Side-chain replacements in a minibinder against the Der KH-like domain

The target is the KH-like domain of the GTPase Der from Chlorobium luteolum.

Target sequence: RKISTSALNRFLEEALAANHPSTRTGKELKIKYMTQIEAPWPVFAFFCNNPELVQTNFRKFLENKLREKFSLEGVTISLRFMQK

Starting binder sequence: GLTDREVRAALERLRDDAIAEGQEMVDAGMDPDDVDTLVRAYIEVARELVRRNRRSPHHRGYLRLLARIERQLHRAKRRRQAESRALQRAAA

In silico complex, binder last:
């Protein structure tokens, strides 16, 4: 597994502080919570106001930071953005 | 790839984890809509796991197990909703 939900949410807070996501329309992307779903591959679920606001560059930023922070280099991971 | 046993175990773990994490979110006072969103995410991952194994001779069995898991998660949601209403009445 398994990265604890508390460690992930500390990561999320730090990542958003370092790179607040811009959106195409200027509407604010808000990500409230994240967790890891344990599958045969790592899945990270983010709970946000509107998944359509997630731009590709921000998705790649999160992937890179997750890989760096949690030593997942070379690991196929899935990011899923869920609308609250 | 994964053996039949490994796929079935992974599906059952996804169910168990969804129930356990959903309950932890309720216990922490989180919004019921967030709990529902969590469970939906687990279902989507379970569906993807079944899809990734669509060529397995066991695929029909995975679909049946997935259907059972979705019903179990819906039942757990109803129990959490009933628990939440009872606590709100006691607090009033």
């Amino acid at each position: 597994r398994k990265i604890s939900t508390s460690a992930l949410n500390r990561f999320l807070e730090e990542a958003l502080a370092a790179n607040h996501p811009s959106t195409r329309t200027g509407k604010e992307l808000k990500i409230k919570y994240m967790t890891q779903i344990e599958a045969p591959w790592p899945v990270f679920a983010f709970f946000c106001n509107n998944p359509e606001l997630v731009q590709t560059n921000f998705r790649k930023f999160l992937e890179n930071k997750l890989r760096e922070k949690f030593s997942l280099e070379g690991v196929t991971i899935s990011l899923r953005f869920m609308q609250k | 790839g994964l053996t039949d046993r490994e796929v079935r175990a992974a599906l059952e773990r996804l169910r168990d984890d969804a129930i356990a994490e959903g309950q932890e979110m309720v216990d922490a006072g989180m919004d019921p809509d967030d709990v529902d969103t969590l469970v939906r995410a687990y279902i989507e991952v379970a569906r993807e796991l079944v899809r990734r194994n669509r060529r397995s001779p066991h695929h029909r069995g995975y679909l049946r197990l997935l259907a059972r898991i979705e019903r179990q998660l819906h039942r757990a949601k109803r129990r959490r909703q009933a628990e939440s209403r009872a606590l709100q009445r006691a607090a009033a």

All structures and binding outcomes here are computed predictions, not measurements.

The first variant makes the replacement E21D in binder helix 1, where the glutamate hydrogen-bonds to target Y33 and T35 and rests against T35. It ranks worse than the parent, the best design so far, which here is the starting binder. D21 forms a salt bridge with target K2 instead, probably being too short to reach the original partners.

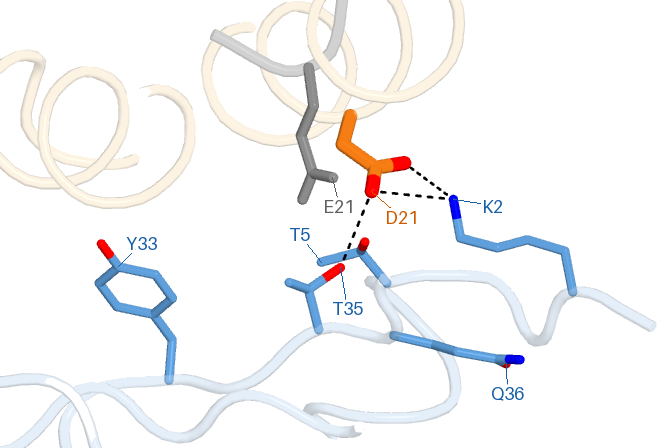
E21D near target K2, Y33 and T35, with the old side chain gray, the new one orange and target residues blue. Each close-up shows one of several predicted models, with close polar atoms joined by dashes; the description keeps to bonds found in a majority of the models.

In helix 2, R40N replaces an arginine that lies against target M82 and hydrogen-bonds to the backbone of target Q83. Predicted affinity falls sharply. Asparagine keeps no steady contact, likely for lack of reach, and the salt bridges from binder D31 and E44 to target K84 and R80 also disappear.

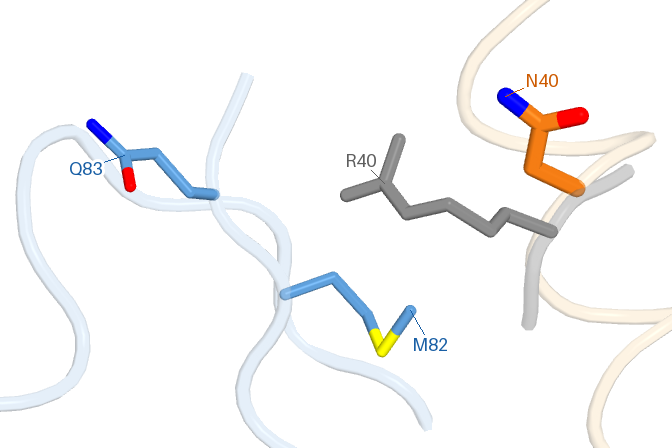
R40N beside target M82 and Q83.

D17V removes a helix 1 carboxylate that sits close to the like-charged target E38. The variant comes out far behind in the prediction. It has no reliable bound pose, so contacts cannot explain the result, though valine may suit this helical site poorly.

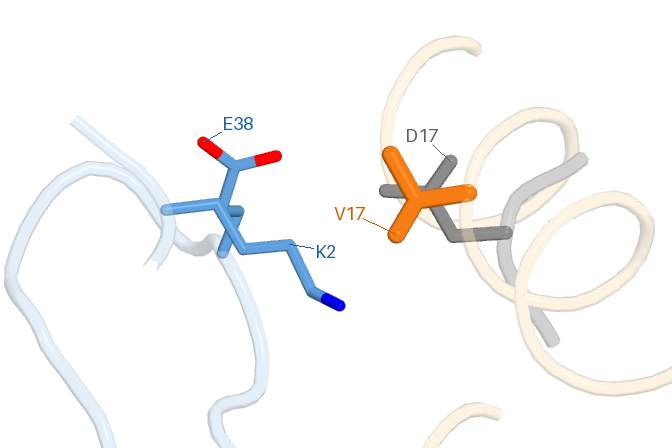
D17V with target K2 and E38.

R40L puts a hydrophobic residue in place of the arginine that meets target M82 and Q83. This is a poorer predicted binder. Leucine holds neither contact, and binder E44 no longer packs against target R80 and M82, suggesting that a hydrocarbon chain cannot substitute for arginine's length and polar tip.

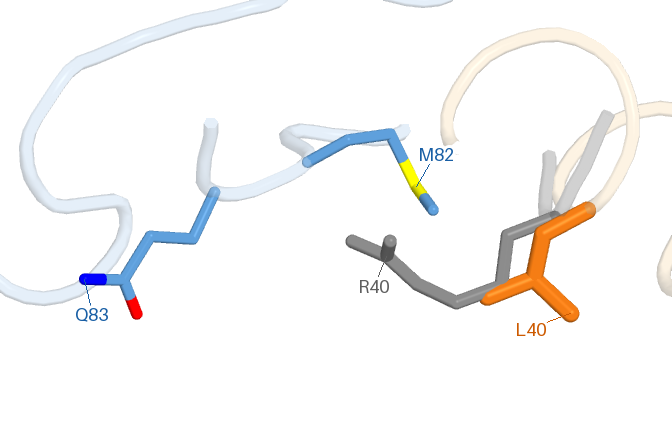
R40L beside target M82 and Q83.

A41L enlarges a helix 2 alanine that touches target M82. It underperforms in silico. Leucine reaches target I37 and R80 as well as M82, but binder R40 loses its backbone hydrogen bond and binder D34 its salt bridge to target K32. The added bulk may push the helix out of position.

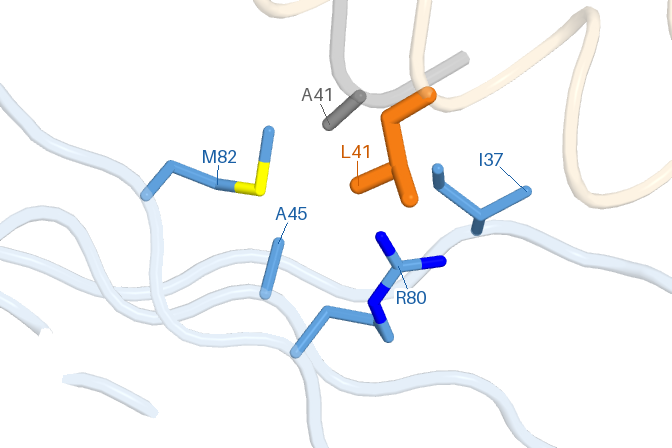
A41L among target I37, A45, R80 and M82.

Y42R exchanges the helix 2 tyrosine resting on target I37 for arginine. The variant ranks far worse, and the binder can no longer be placed with confidence. A flexible, charged side chain is probably a poor partner for isoleucine.

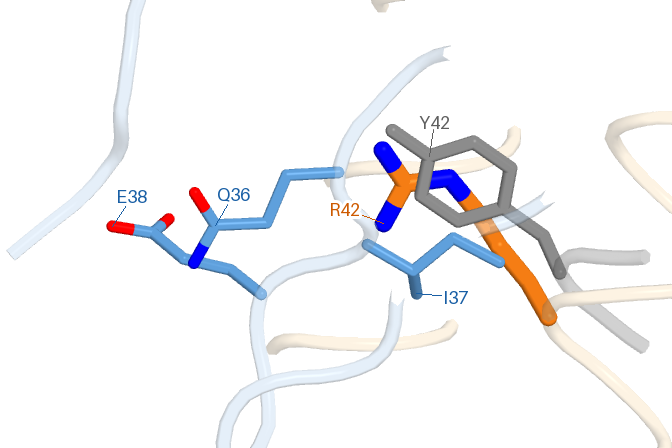
Y42R near target Q36, I37 and E38.

Early in helix 2, D33S replaces an aspartate that only grazes target K84. Predicted affinity rises, and this variant becomes the parent. Serine hydrogen-bonds to K84, while binder D31 gives up its salt bridge to that lysine. A small hydroxyl group may fit this acidic stretch of the binder better than another carboxylate.

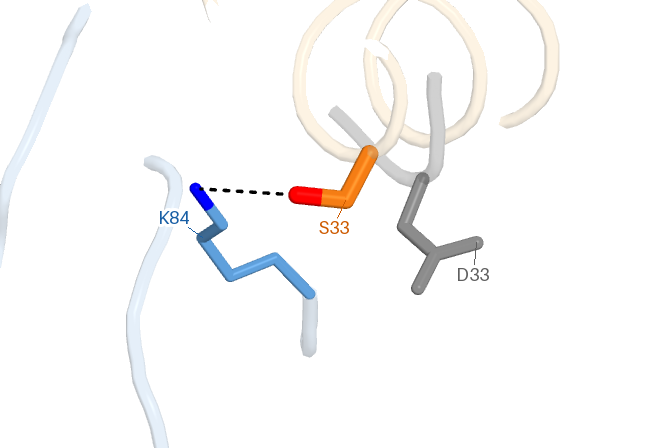
D33S next to target K84.

Y42F takes the hydroxyl off the binder ring that meets target I37. The result is a much poorer predicted binder. Phenylalanine still touches I37, but binder E21 loses its hydrogen bond to target Y33 and its packing against T35, so the hydroxyl may help organize the neighboring interface.

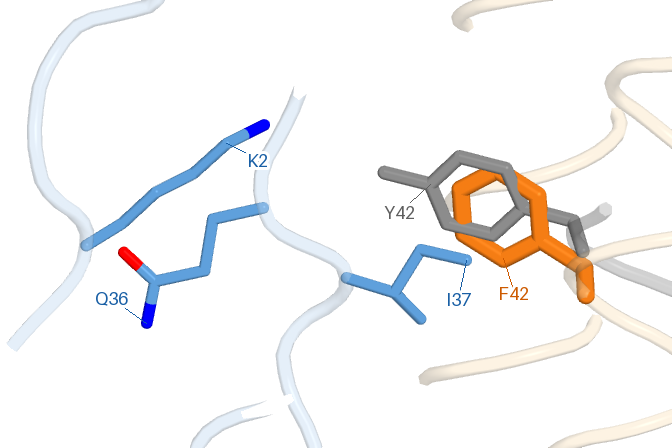
Y42F with target K2, Q36 and I37.

R40Q and R52K together change the arginine bonded to the target Q83 backbone and the helix 2 arginine lying against target W41. The pair falls far behind in the prediction. K52 keeps the W41 contact, but Q40 finds no lasting partner, and binder E21 lets go of target Y33 and T35. Earlier results cast suspicion on R40Q, although neither replacement is isolated.

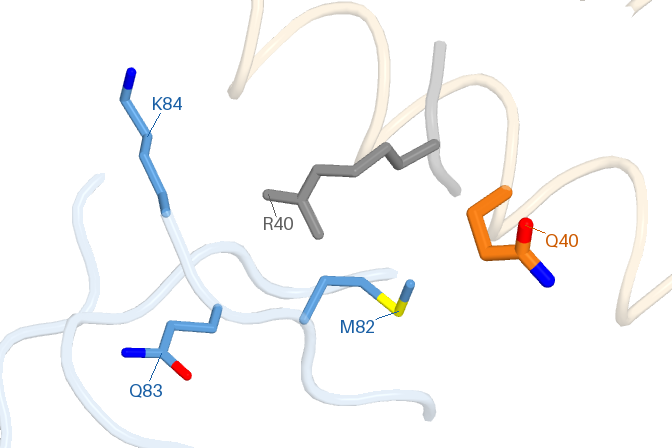
R40Q near target M82, Q83 and K84.

R52G removes the binder side chain that leans on target W41. It underperforms badly in silico and yields no dependable pose. The cause could be the missing contact or glycine's tendency to loosen a helix.

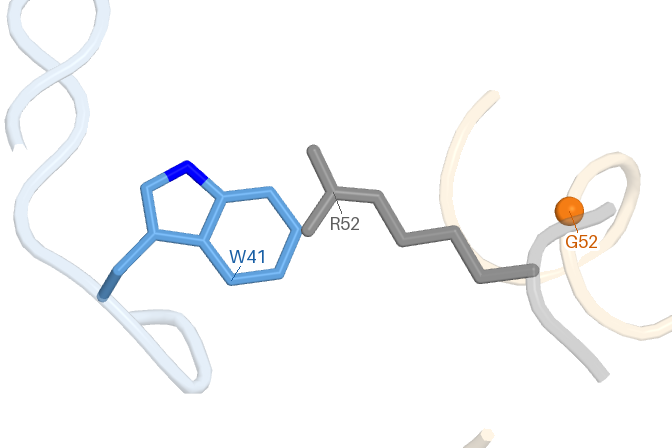
R52G beside target W41.

A10S alters a helix 1 alanine touching target P40, and the accompanying Y62D alters a helix 3 tyrosine with no stable target contact. The variant ranks better, so both replacements pass into the parent. S10 still sits against P40 and D62 stays off the target. The contacts neither explain the gain nor show which replacement supplies it.

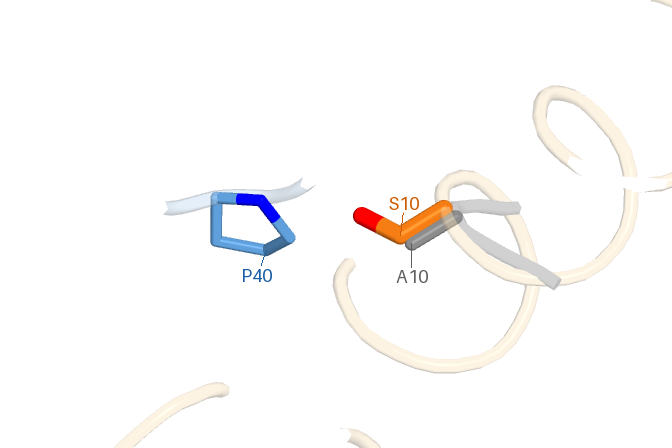
A10S next to target P40.

R52S puts serine in place of the binder arginine against target W41. Predicted affinity is about unchanged, and the parent stays. Serine makes no steady contact, binder E48 gains a salt bridge to target R80, and binder E21 loses its bond to target Y33. The R52 contact thus seems dispensable, which points toward backbone flexibility as the trouble with glycine.

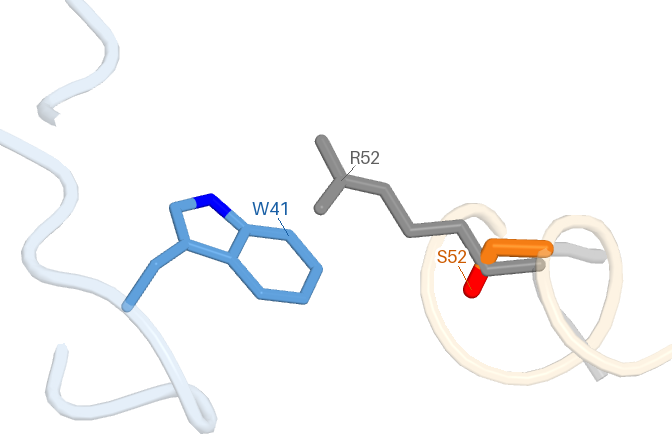
R52S beside target W41.

E21K reverses the charge of a binder glutamate that now pairs with target K2 as well as bonding to Y33 and T35. Alongside it, E44L replaces a helix 2 glutamate that bridges to target R80 and touches M82. The variant ranks about level with the parent and is not kept. K21 hydrogen-bonds to target T5, and L44 retains the M82 contact. These may compensate for the lost polar interactions, but the separate effects are unknown.

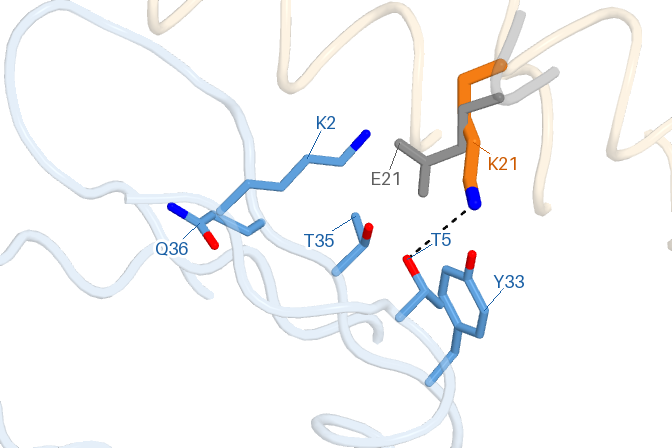
E21K among target K2, T5, Y33 and T35.

R40N is next paired with V45M, changing the arginine bonded to target Q83 and a helix 2 valine nestled against target I37 and V43. Predicted affinity drops steeply, with no convincing complex. R40N was already very costly alone, so this says little about methionine.

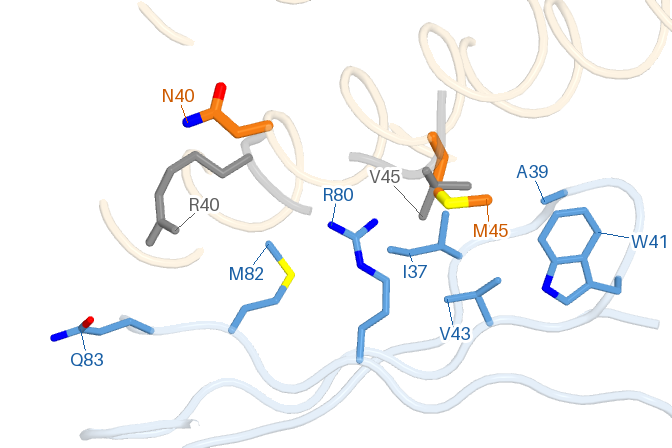
V45M and R40N with target I37, V43, M82 and Q83.

Y42M swaps the binder ring on target I37 for a flexible hydrophobic chain. It ranks far below the parent. No reliable pose emerges, suggesting that hydrophobicity alone is not enough here.

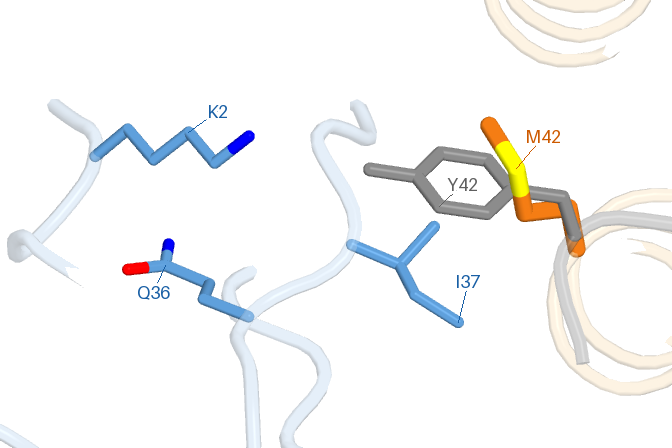
Y42M near target K2, Q36 and I37.

L49W enlarges a helix 2 leucine that contacts both P40 and W41 in a target loop. The variant comes out behind in the prediction. Tryptophan keeps only P40, while binder S10 and E48 lose their packing against that loop. Although binder L14 now reaches target I37, the large ring probably crowds the loop's other partners away.

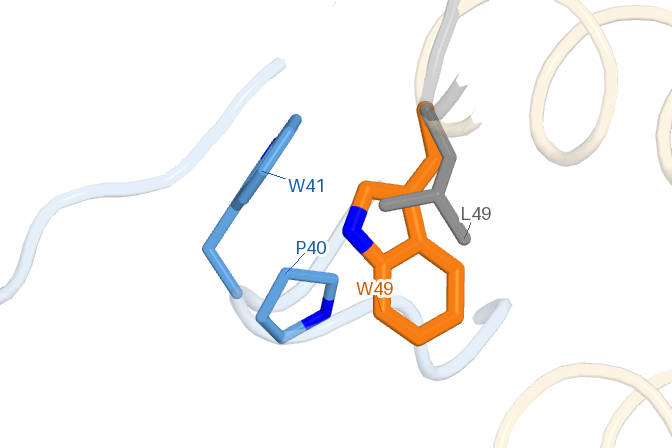
L49W beside target P40 and W41.

Y42W offers target I37 a larger ring than the tyrosine it normally meets. This is a far poorer predicted binder. The I37 contact survives, but binder E21 detaches from target Y33 and T35. As with phenylalanine, touching I37 appears insufficient without tyrosine's particular shape and hydroxyl.

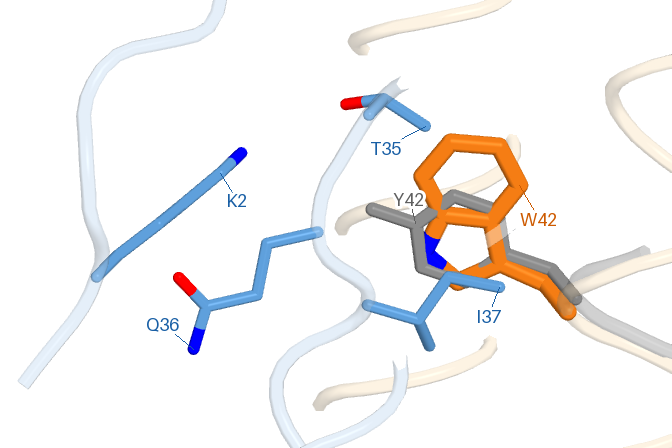
Y42W with target K2, T35, Q36 and I37.

R80Q changes the binder's own R80, a helix 3 residue with no persistent target contact. It outperforms the parent in silico and is carried forward. Glutamine also stays clear of the target, so contacts do not explain the gain, though an effect on the binder's charge or fold is possible.

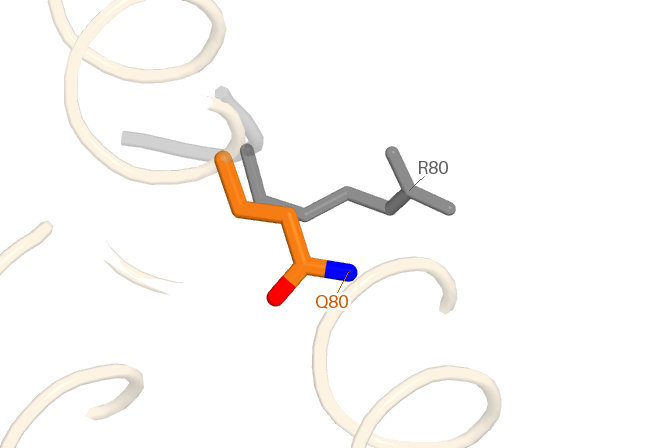
Binder R80Q, with no target residue close enough to draw.

E6Q neutralizes a helix 1 glutamate that has no regular partner on the target. The ranking is essentially unchanged, and the parent is retained. Glutamine likewise makes no steady contact, consistent with a position outside the interface.

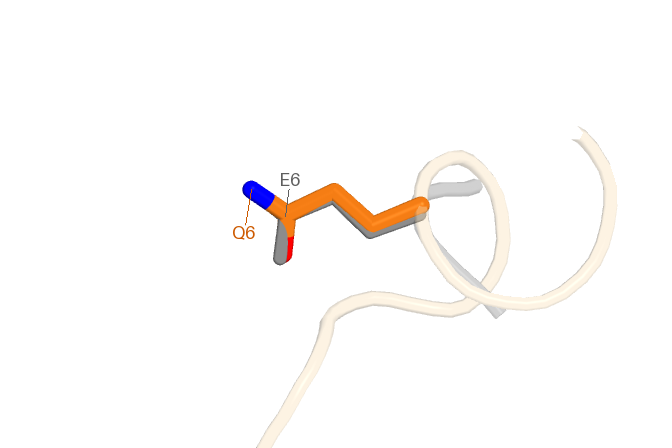
Binder E6Q, with no target residue near enough to show.

The best design carries A10S, D33S, Y62D and R80Q. It ranks far better than the starting binder, and its interface is predicted with confidence.

Final binder sequence: GLTDREVRASLERLRDDAIAEGQEMVDAGMDPSDVDTLVRAYIEVARELVRRNRRSPHHRGDLRLLARIERQLHRAKRRQQAESRALQRAAA

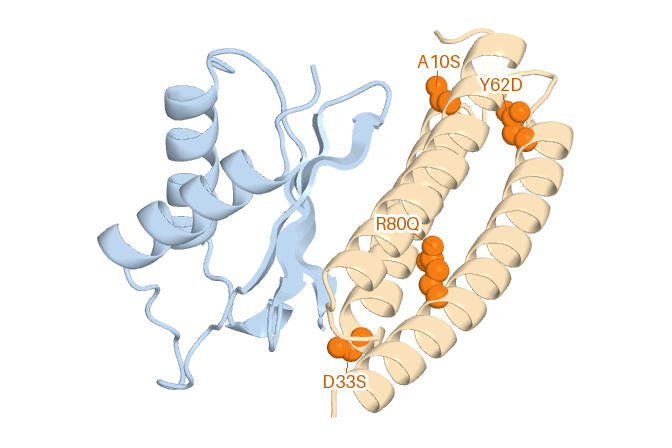
The whole final complex, with the target pale blue, the binder pale orange and side chains that differ from the start as orange spheres.

Against this target, the predictions favor a binder that lays helix 2 across the hydrophobic face of the strands. Binder T37, L38 and a small A41 cover target F47 and M82, while binder Y42 and V45 cover target I37 and V43. Position 42 appears to need tyrosine, since arginine, phenylalanine, methionine and tryptophan all rank far worse. Position 40 favors arginine, probably for its reach to the target Q83 backbone. At target P40 and W41, binder position 49 prefers leucine to tryptophan, and position 52 tolerates serine.

Around that core, the predictions favor serine at binder position 33, beside target K84. Glutamate at binder position 21 serves target Y33 and T35 better than aspartate, although E21K is tolerated together with E44L. Positions away from the interface also deserve attention, as binder R80Q shows. The predictions argue against extra bulk at binder positions 41 and 49, glycine at 52, and valine at 17, even though the aspartate there sits near a like charge.